User: The target is a VOC domain-containing protein: MFDHLVISASNYEASKGFFLKVLEPIGLEYISEGPLGIEISTDGKSSLCIRLAEEVPSHLHLAFVAVNRNQVDEFHRLALEAGAQDNGAPGLRPNYSGQYYAAFVIGPDGHNIEMVCHEDEVE
The starting binder is a nanobody: DVQLVESGGGVVQPGGSLRLSCVASGYTVSDAIHGWYRQAPGKEREKVAHITRSGLTVYADSAKGRFTISRDESKNTVYLQMNSLRPEDTAAYYCRALDLDRLRSYWGQGTLVTVSS

Structure prediction before any mutation:
């Protein structure tokens, strides 16, 4: 679906540090930092790029895919350690779907960052 | 200097077990993310497992239920316990450490695992 996403960051170092920390549970297969910003891939196929911007970016809702519930729980714990605001503790969201297990935080620049698992807790 | 040295590879019969070791130096093993990767002849390198700094483990489908990644901080070592080995597991196995402070991956030299019937 996406080849890549580019997000602007008002504080580049804070956004870089946040995403590197909270994406650790689902793996960091490729990381490349250059003068224009950082590129992070969790699967080696698609990437998230973060670049410094002068203007305030619009708020996004970004959801990342986890393969098990423990990854969702660890994302939320690491995000709170990184100073994000809690926006929904790990748990089932039956209003979305029967197996939708997710956590939400408000991250850098006010973005709503979500980690979601569609698998049963067995994995 | 950061250094990773793998050992524990060898030749084993199908159904057998091996434990691979990856001894780390130049950093504390719990300060980096570690993974085991393998590359069979003529194939792309693939991730087998990883362990996060907090100890969360994740496995590829081919490894689930048979392989266990772990670490021992007292020996500064990361392990891959491989059980119920199959000929398809024959590959060179590599240890990876990802240092998030320096944004660098470090790789070992590899250890060969051969599963022959």
């Amino acid at each position: 679906m996406f080849d890549h996403l580019v997000i602007s960051a008002s504080n580049y170092e804070a956004s870089k540090g946040f995403f590197l920390k909270v994406l650790e549970p689902i793996g960091l297969e490729y990381i490349s930092e250059g003068p224009l910003g950082i590129e992070i891939s969790t699967d080696g196929k698609s990437s998230l790029c973060i670049r410094l911007a002068e203007e305030v970016p619009s708020h996004l809702h970004l959801a990342f895919v986890a393969v098990n519930r423990n990854q969702v729980d660890e994302f939320h714990r690491l995000a709170l350690e990184a100073g994000a605001q809690d926006n929904g503790a790990p748990g089932l969201r039956p209003n979305y779907s029967g197996q939708y297990y997710a956590a939400f935080v408000i991250g850098p620049d006010g973005h709503n960052i979500e980690m979601v698992c569609h698998e049963d807790e067995v994995e | 200097d950061v250094q990773l040295v793998e050992s524990g590879g060898g030749v084993v019969q199908p159904g057998g077990s091996l434990r691979l070791s990856c001894v780390a130096s130049g950093y504390t093993v719990s300060d980096a993310i570690h993974g085991w990767y393998r590359q069979a002849p003529g194939k792309e390198r693939e991730k087998v497992a990883h362990i996060t700094r907090s100890g969360l483990t994740v496995y590829a489908d081919s490894a689930k239920g048979r392989f266990t990644i772990s670490r021992d901080e007292s020996k500064n070592t990361v392990y891959l316990q491989m059980n119920s080995l199959r000929p398809e597991d024959t590959a060179a196995y590599y240890c990876r450490a990802l240092d998030l402070d320096r944004l660098r991956s470090y790789w070992g030299q590899g250890t060969l695992v051969t599963v022959s019937s």
Where do they meet?

Expert: The site runs from the target's helical Leu20 and Glu24, through the Pro25 to Leu28 loop, to a strand bearing Glu29, Ile31 and Glu33. Another helix adds Gln71 and Glu74. Numbering is sequential along each chain, with no antibody scheme. Every structure and every gain, loss or tie here is a computed estimate, not a measurement. Each variant is compared with the reference, the best design so far.

User: The binder's Leu98, in CDR3, rests against the target's Leu28 and Ile31. What does Leu98Phe do?

Expert: It is predicted to diminish binding sharply, and no reliable pose emerges. The ring may be too bulky for this hydrophobic spot.

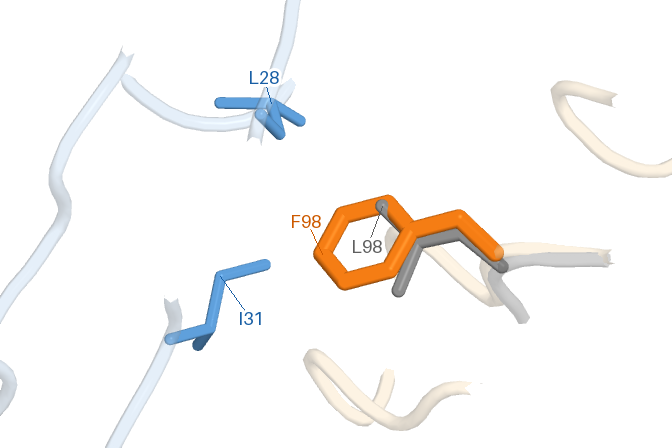
Leu98Phe overlaid on the reference pose near Leu28 and Ile31, with the old side chain gray, the new one orange and target residues blue. Here and below, any dashes link polar atoms that lie close in one sampled model; the discussion ignores those that don't recur across predictions.

User: Ile33, in CDR1, touches the target's Glu24. How about Ile33Lys?

Expert: The calculation strongly disfavors it and cannot place the binder with confidence. Despite the nearby acid, this position probably needs nonpolar packing more than charge.

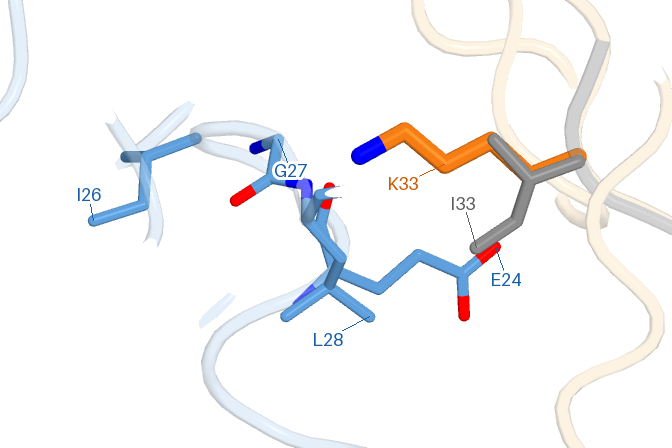
Ile33Lys overlaid on the reference pose by the target's Glu24, Gly27 and Leu28.

User: Ser54, in CDR2, hydrogen bonds to the target's Glu74. What about Ser54Asn?

Expert: Predicted binding is about unchanged, so the reference stays. Asparagine keeps that bond, although the binder's Leu56 loses touch with the target's Gln71. Either small polar residue seems to serve.

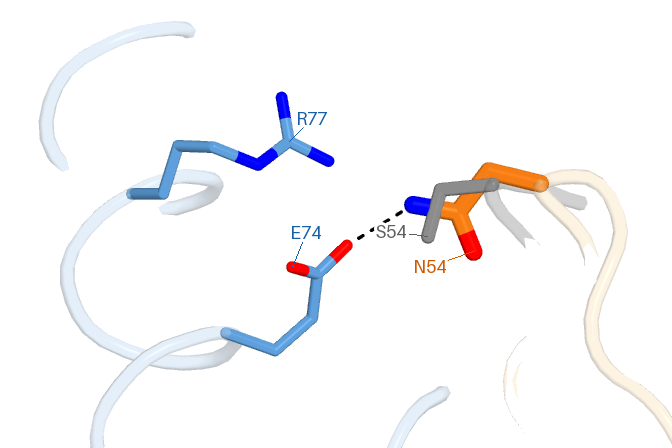
Ser54Asn beside the target's Glu74 and Arg77.

User: And Ser54Phe, replacing that same hydrogen-bonding serine?

Expert: This is heavily disfavored by the calculation, with no dependable pose. Phenylalanine cannot donate the bond to the target's Glu74, and its bulk may crowd the helix.

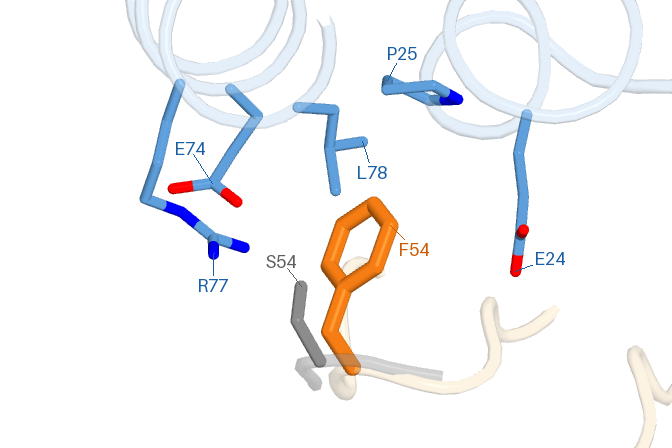
Ser54Phe with the target's Glu74, Arg77 and Leu78.

User: Arg96, in CDR3, hydrogen bonds to the backbone of the target's Leu28. How does Arg96Trp fare?

Expert: The mutation is predicted to diminish binding greatly, and the pose is uncertain. A rigid indole probably cannot reach the backbone as flexible arginine does.

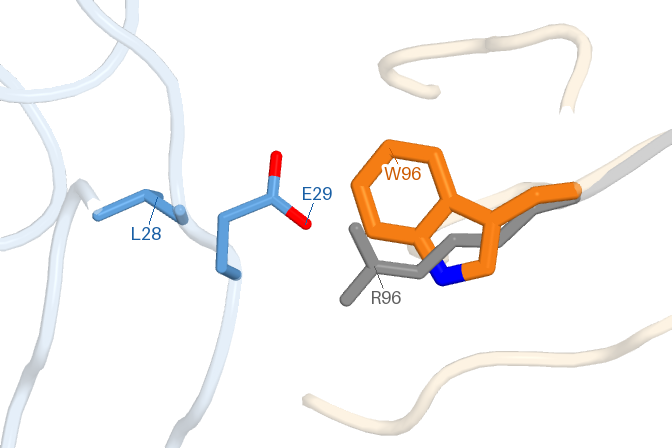
Arg96Trp overlaid on the reference pose near the target's Leu28 and Glu29.

User: Val58, in CDR2, only grazes the target's Pro25 and Gln71. What happens with Val58Phe?

Expert: The calculation finds little difference, and valine stays. The ring settles against both residues, but the binder loses Ser54's bond to the target's Glu74, Arg53's packing with Glu24 and Leu56's with Pro25. Gains and losses appear to cancel.

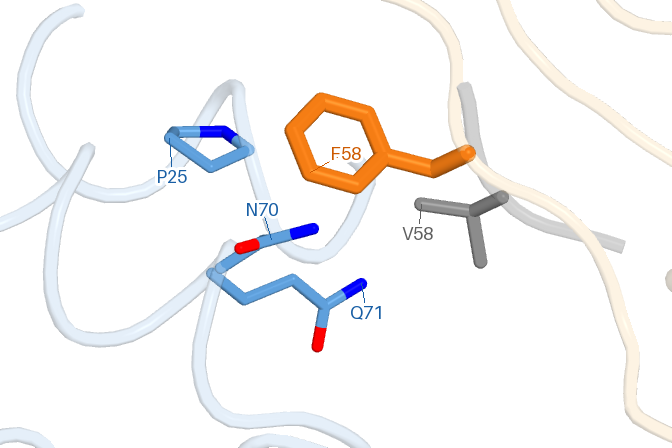
Val58Phe beside the target's Pro25, Asn70 and Gln71.

User: Arg53, in CDR2, lies against the target's Glu24, forming a salt bridge and a backbone hydrogen bond. What of Arg53Lys?

Expert: It is strongly disfavored by the calculation, and no trustworthy pose results. Lysine keeps the charge, so the reach and forked hydrogen bonding of arginine's guanidinium likely matter.

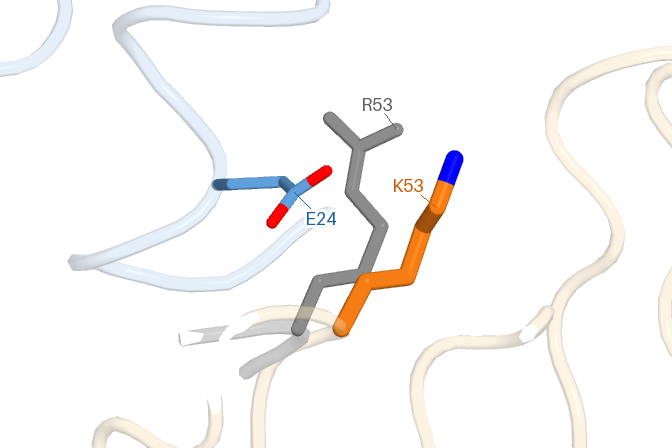
Arg53Lys beside the target's Glu24.

User: Back at Arg96, with its bond to the target's Leu28 backbone, what does Arg96Ile do?

Expert: Predicted binding is greatly diminished, with the binder's placement unresolved. Isoleucine's side chain has no donor and, like tryptophan, drops the positive charge near the target's Glu29.

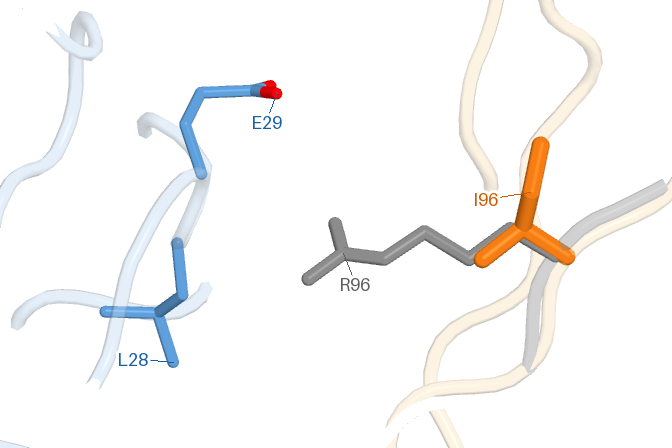
Arg96Ile overlaid on the reference pose near the target's Leu28 and Glu29.

User: Ser105, in CDR3, has no consistent contact with the target. What about Ser105Asp?

Expert: It is predicted to boost binding, and this variant becomes the reference. Aspartate makes no lasting contact either, so the contacts do not explain the gain. An effect on the loop's own shape is one possibility.

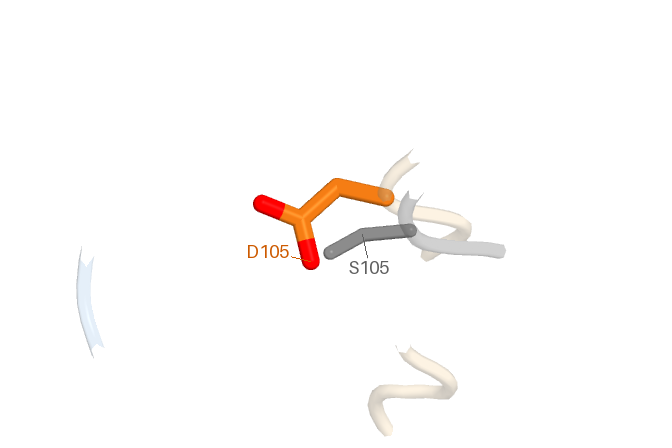
Ser105Asp, with no target residue near enough to draw.

User: In this reference, CDR3's Leu103 leans on the target's Glu33. How does Leu103Phe do?

Expert: The calculation disfavors it by a wide margin and yields no convincing pose. The space along the strand may not accommodate a rigid ring.

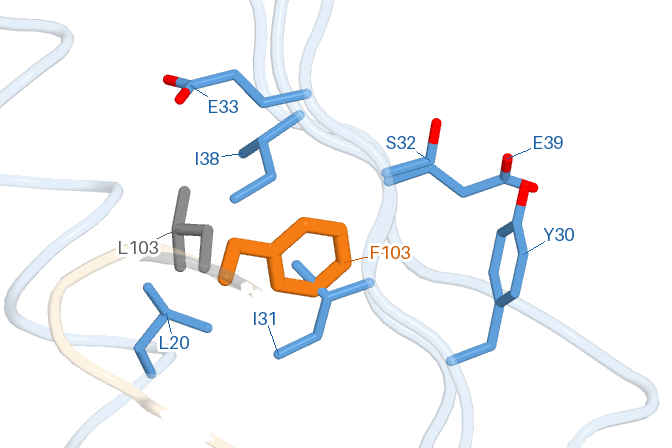
Leu103Phe overlaid on the reference pose near the target's Leu20, Ile31, Glu33 and Ile38.

User: Ser54 still bonds to the target's Glu74. What does Ser54Phe do with Asp105 present?

Expert: Again it is predicted to diminish binding severely, leaving the pose in doubt. The apparent need for a small polar residue holds in both backgrounds.

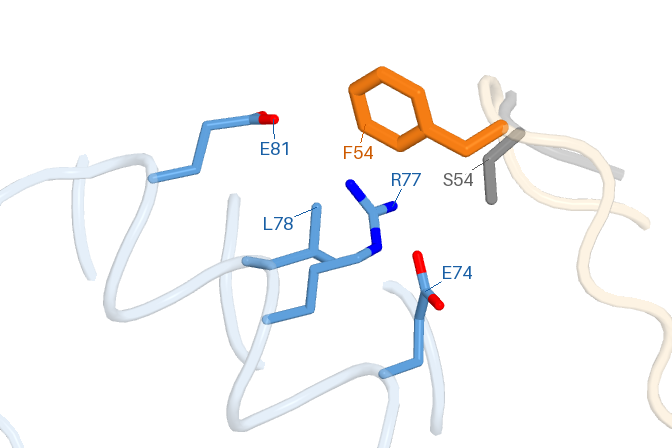
Ser54Phe with the target's Glu74, Arg77, Leu78 and Glu81.

User: His50, in CDR2, hydrogen bonds to the backbone of the target's Pro25. And His50Tyr?

Expert: The calculation favors it, so Tyr50 joins Asp105 in the reference. Tyrosine lies along the target's Pro25, Ile26 and Gly27, hydrogen bonding to the Pro25 and Gly27 backbone and to Gln71, while the binder's Lys47 loses its packing against the target's Glu29. A longer ring with a polar tip seems to suit this exposed backbone.

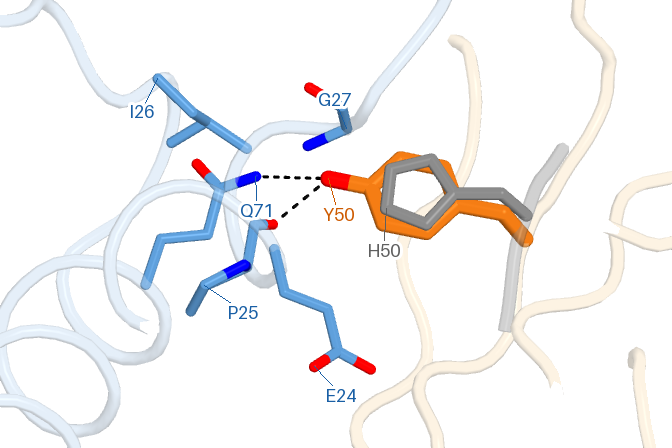
His50Tyr beside the target's Pro25, Ile26, Gly27 and Gln71.

User: Leu100, in CDR3, touches the target's Leu28. What comes of Leu100Trp?

Expert: Binding is predicted to diminish. Tryptophan spreads over the target's Leu20, Lys21, Glu24 and Leu28, and some packing appears elsewhere. However, the binder's Arg96 loses a bond to the target's Glu29 backbone, and Leu103 trades the target's Glu33 for Leu20. The large ring may push CDR3 out of position.

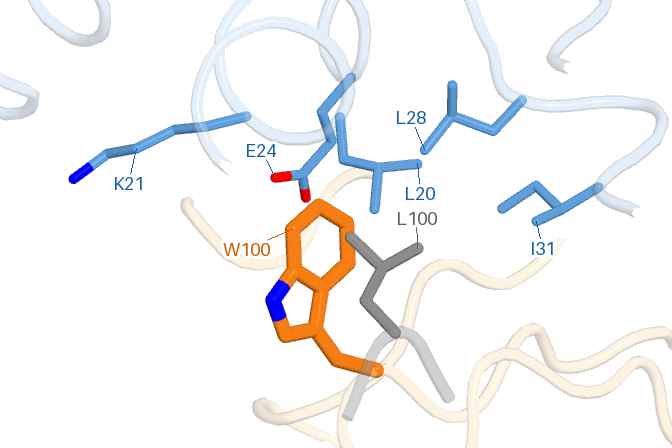
Leu100Trp among the target's Leu20, Lys21, Glu24 and Leu28.

User: Ile33 still meets the target's Glu24. What about Ile33Phe?

Expert: It is predicted to boost binding greatly, and the reference takes on Phe33. The ring covers the target's Glu24 and Gly27. The binder's Leu103 gains contact with the target's Ile31, though Arg96 loses its bond to the Glu29 backbone. Glycine has no side chain, which plausibly leaves room for a flat, nonpolar face that lysine could not supply.

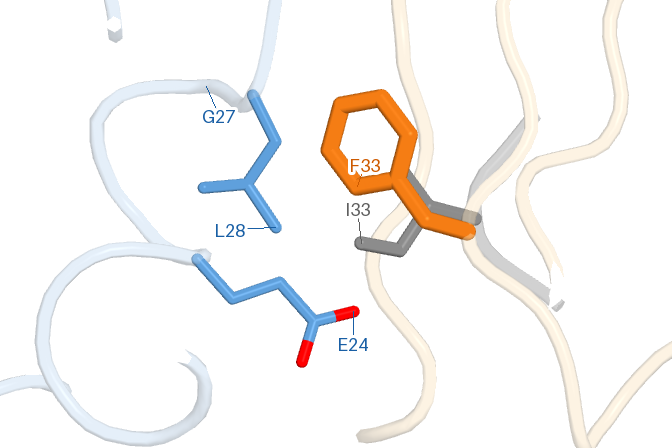
Ile33Phe beside the target's Glu24, Gly27 and Leu28.

User: Leu103 now sits against the target's Ile31 and Glu33. How does Leu103Val compare?

Expert: The calculation disfavors it. Valine keeps both contacts and adds the target's Ile38, but the binder's Val58 comes away from the target's Gln71. The shorter side chain may shift the whole binder as it nestles in.

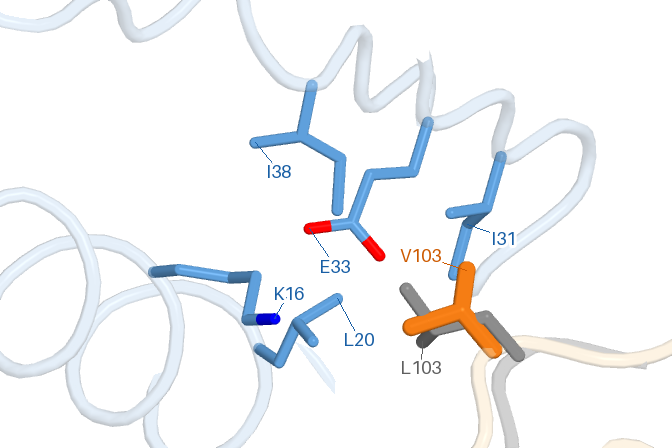
Leu103Val near the target's Ile31, Glu33 and Ile38.

User: And Leu103His, in place of that same leucine against the target's Ile31 and Glu33?

Expert: A steep drop in binding is predicted. Histidine touches the target's Lys16 and hydrogen bonds to Glu33, but leaves Ile31. The polar bond apparently cannot replace hydrophobic packing.

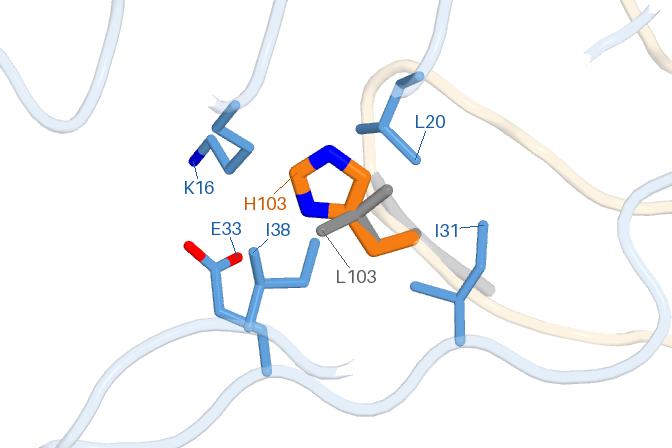
Leu103His near the target's Lys16, Ile31 and Glu33.

User: What if that leucine becomes an amide, with Leu103Asn?

Expert: This too is strongly disfavored by the calculation. Asparagine touches the target's Ile31 and bonds to Glu33, but the binder's Tyr37 loses packing with the target's Glu29, as do Leu56 and Val58 with Gln71. Taken together, the substitutions suggest that both leucine's shape and its hydrophobicity matter.

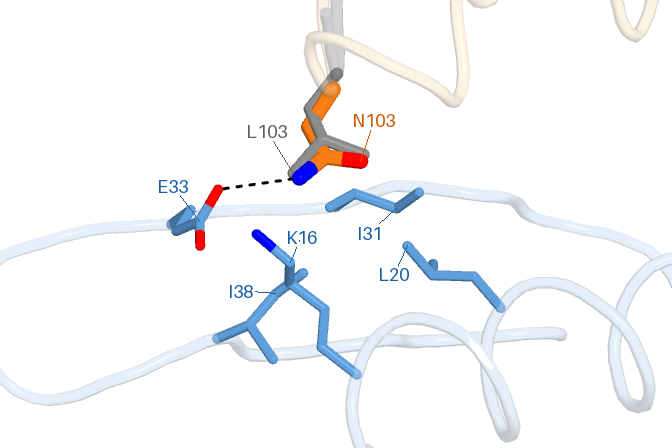
Leu103Asn near the target's Ile31 and Glu33.

User: Leu56, in CDR2, spans the target's Pro25, Gln71 and Glu74. What does Leu56Val do?

Expert: It is predicted to diminish binding substantially. Valine reaches only Glu74, and the binder's Val58 also loses Gln71. The binder's Phe33 gains contact with the target's Leu28, and Arg96 a bond to the Glu29 backbone, but these do not compensate. Valine is probably too short to bridge loop and helix.

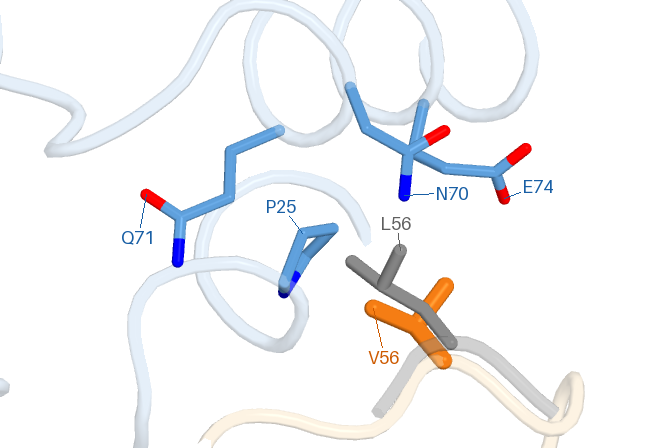
Leu56Val near the target's Pro25, Gln71 and Glu74.

User: Which design is best overall?

Expert: The one carrying Ile33Phe, His50Tyr and Ser105Asp. The calculation favors it far above the start and models its interface confidently.
Its sequence is: DVQLVESGGGVVQPGGSLRLSCVASGYTVSDAFHGWYRQAPGKEREKVAYITRSGLTVYADSAKGRFTISRDESKNTVYLQMNSLRPEDTAAYYCRALDLDRLRDYWGQGTLVTVSS

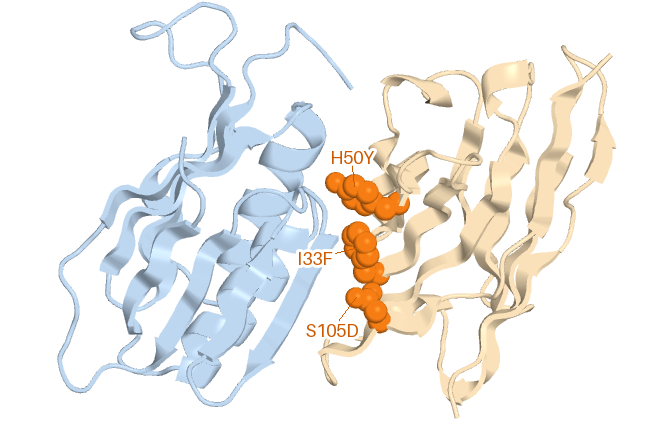
The final complex, with the target pale blue, the binder pale orange and the side chains that differ from the start as orange spheres.

User: So what does this target want from a binder?

Expert: The predictions favor aromatic rings over the target's Glu24 to Gly27 stretch: the binder's Phe33 for packing, and Tyr50 for packing and hydrogen bonds. They favor arginine at binder positions 53 and 96, facing the target's Glu24 and Leu28 backbone, and a small polar residue at 54 for Glu74. Leucine is preferred at 56, bridging loop and helix, and at 98, 100 and 103, along the target's Leu28, Ile31 and Glu33. Asp105 is favored for unclear reasons. The binder's Tyr37 and Lys47 engage the target's Glu29, and Thr52 meets Glu24, but these positions are untested.

The predictions argue against large rings at binder positions 54, 96, 98, 100 and 103, lysine at 33 or 53, isoleucine at 96, valine at 56 or 103, and polar residues at 103. Extra contacts at one position are no guarantee of a predicted gain, especially when others are lost elsewhere.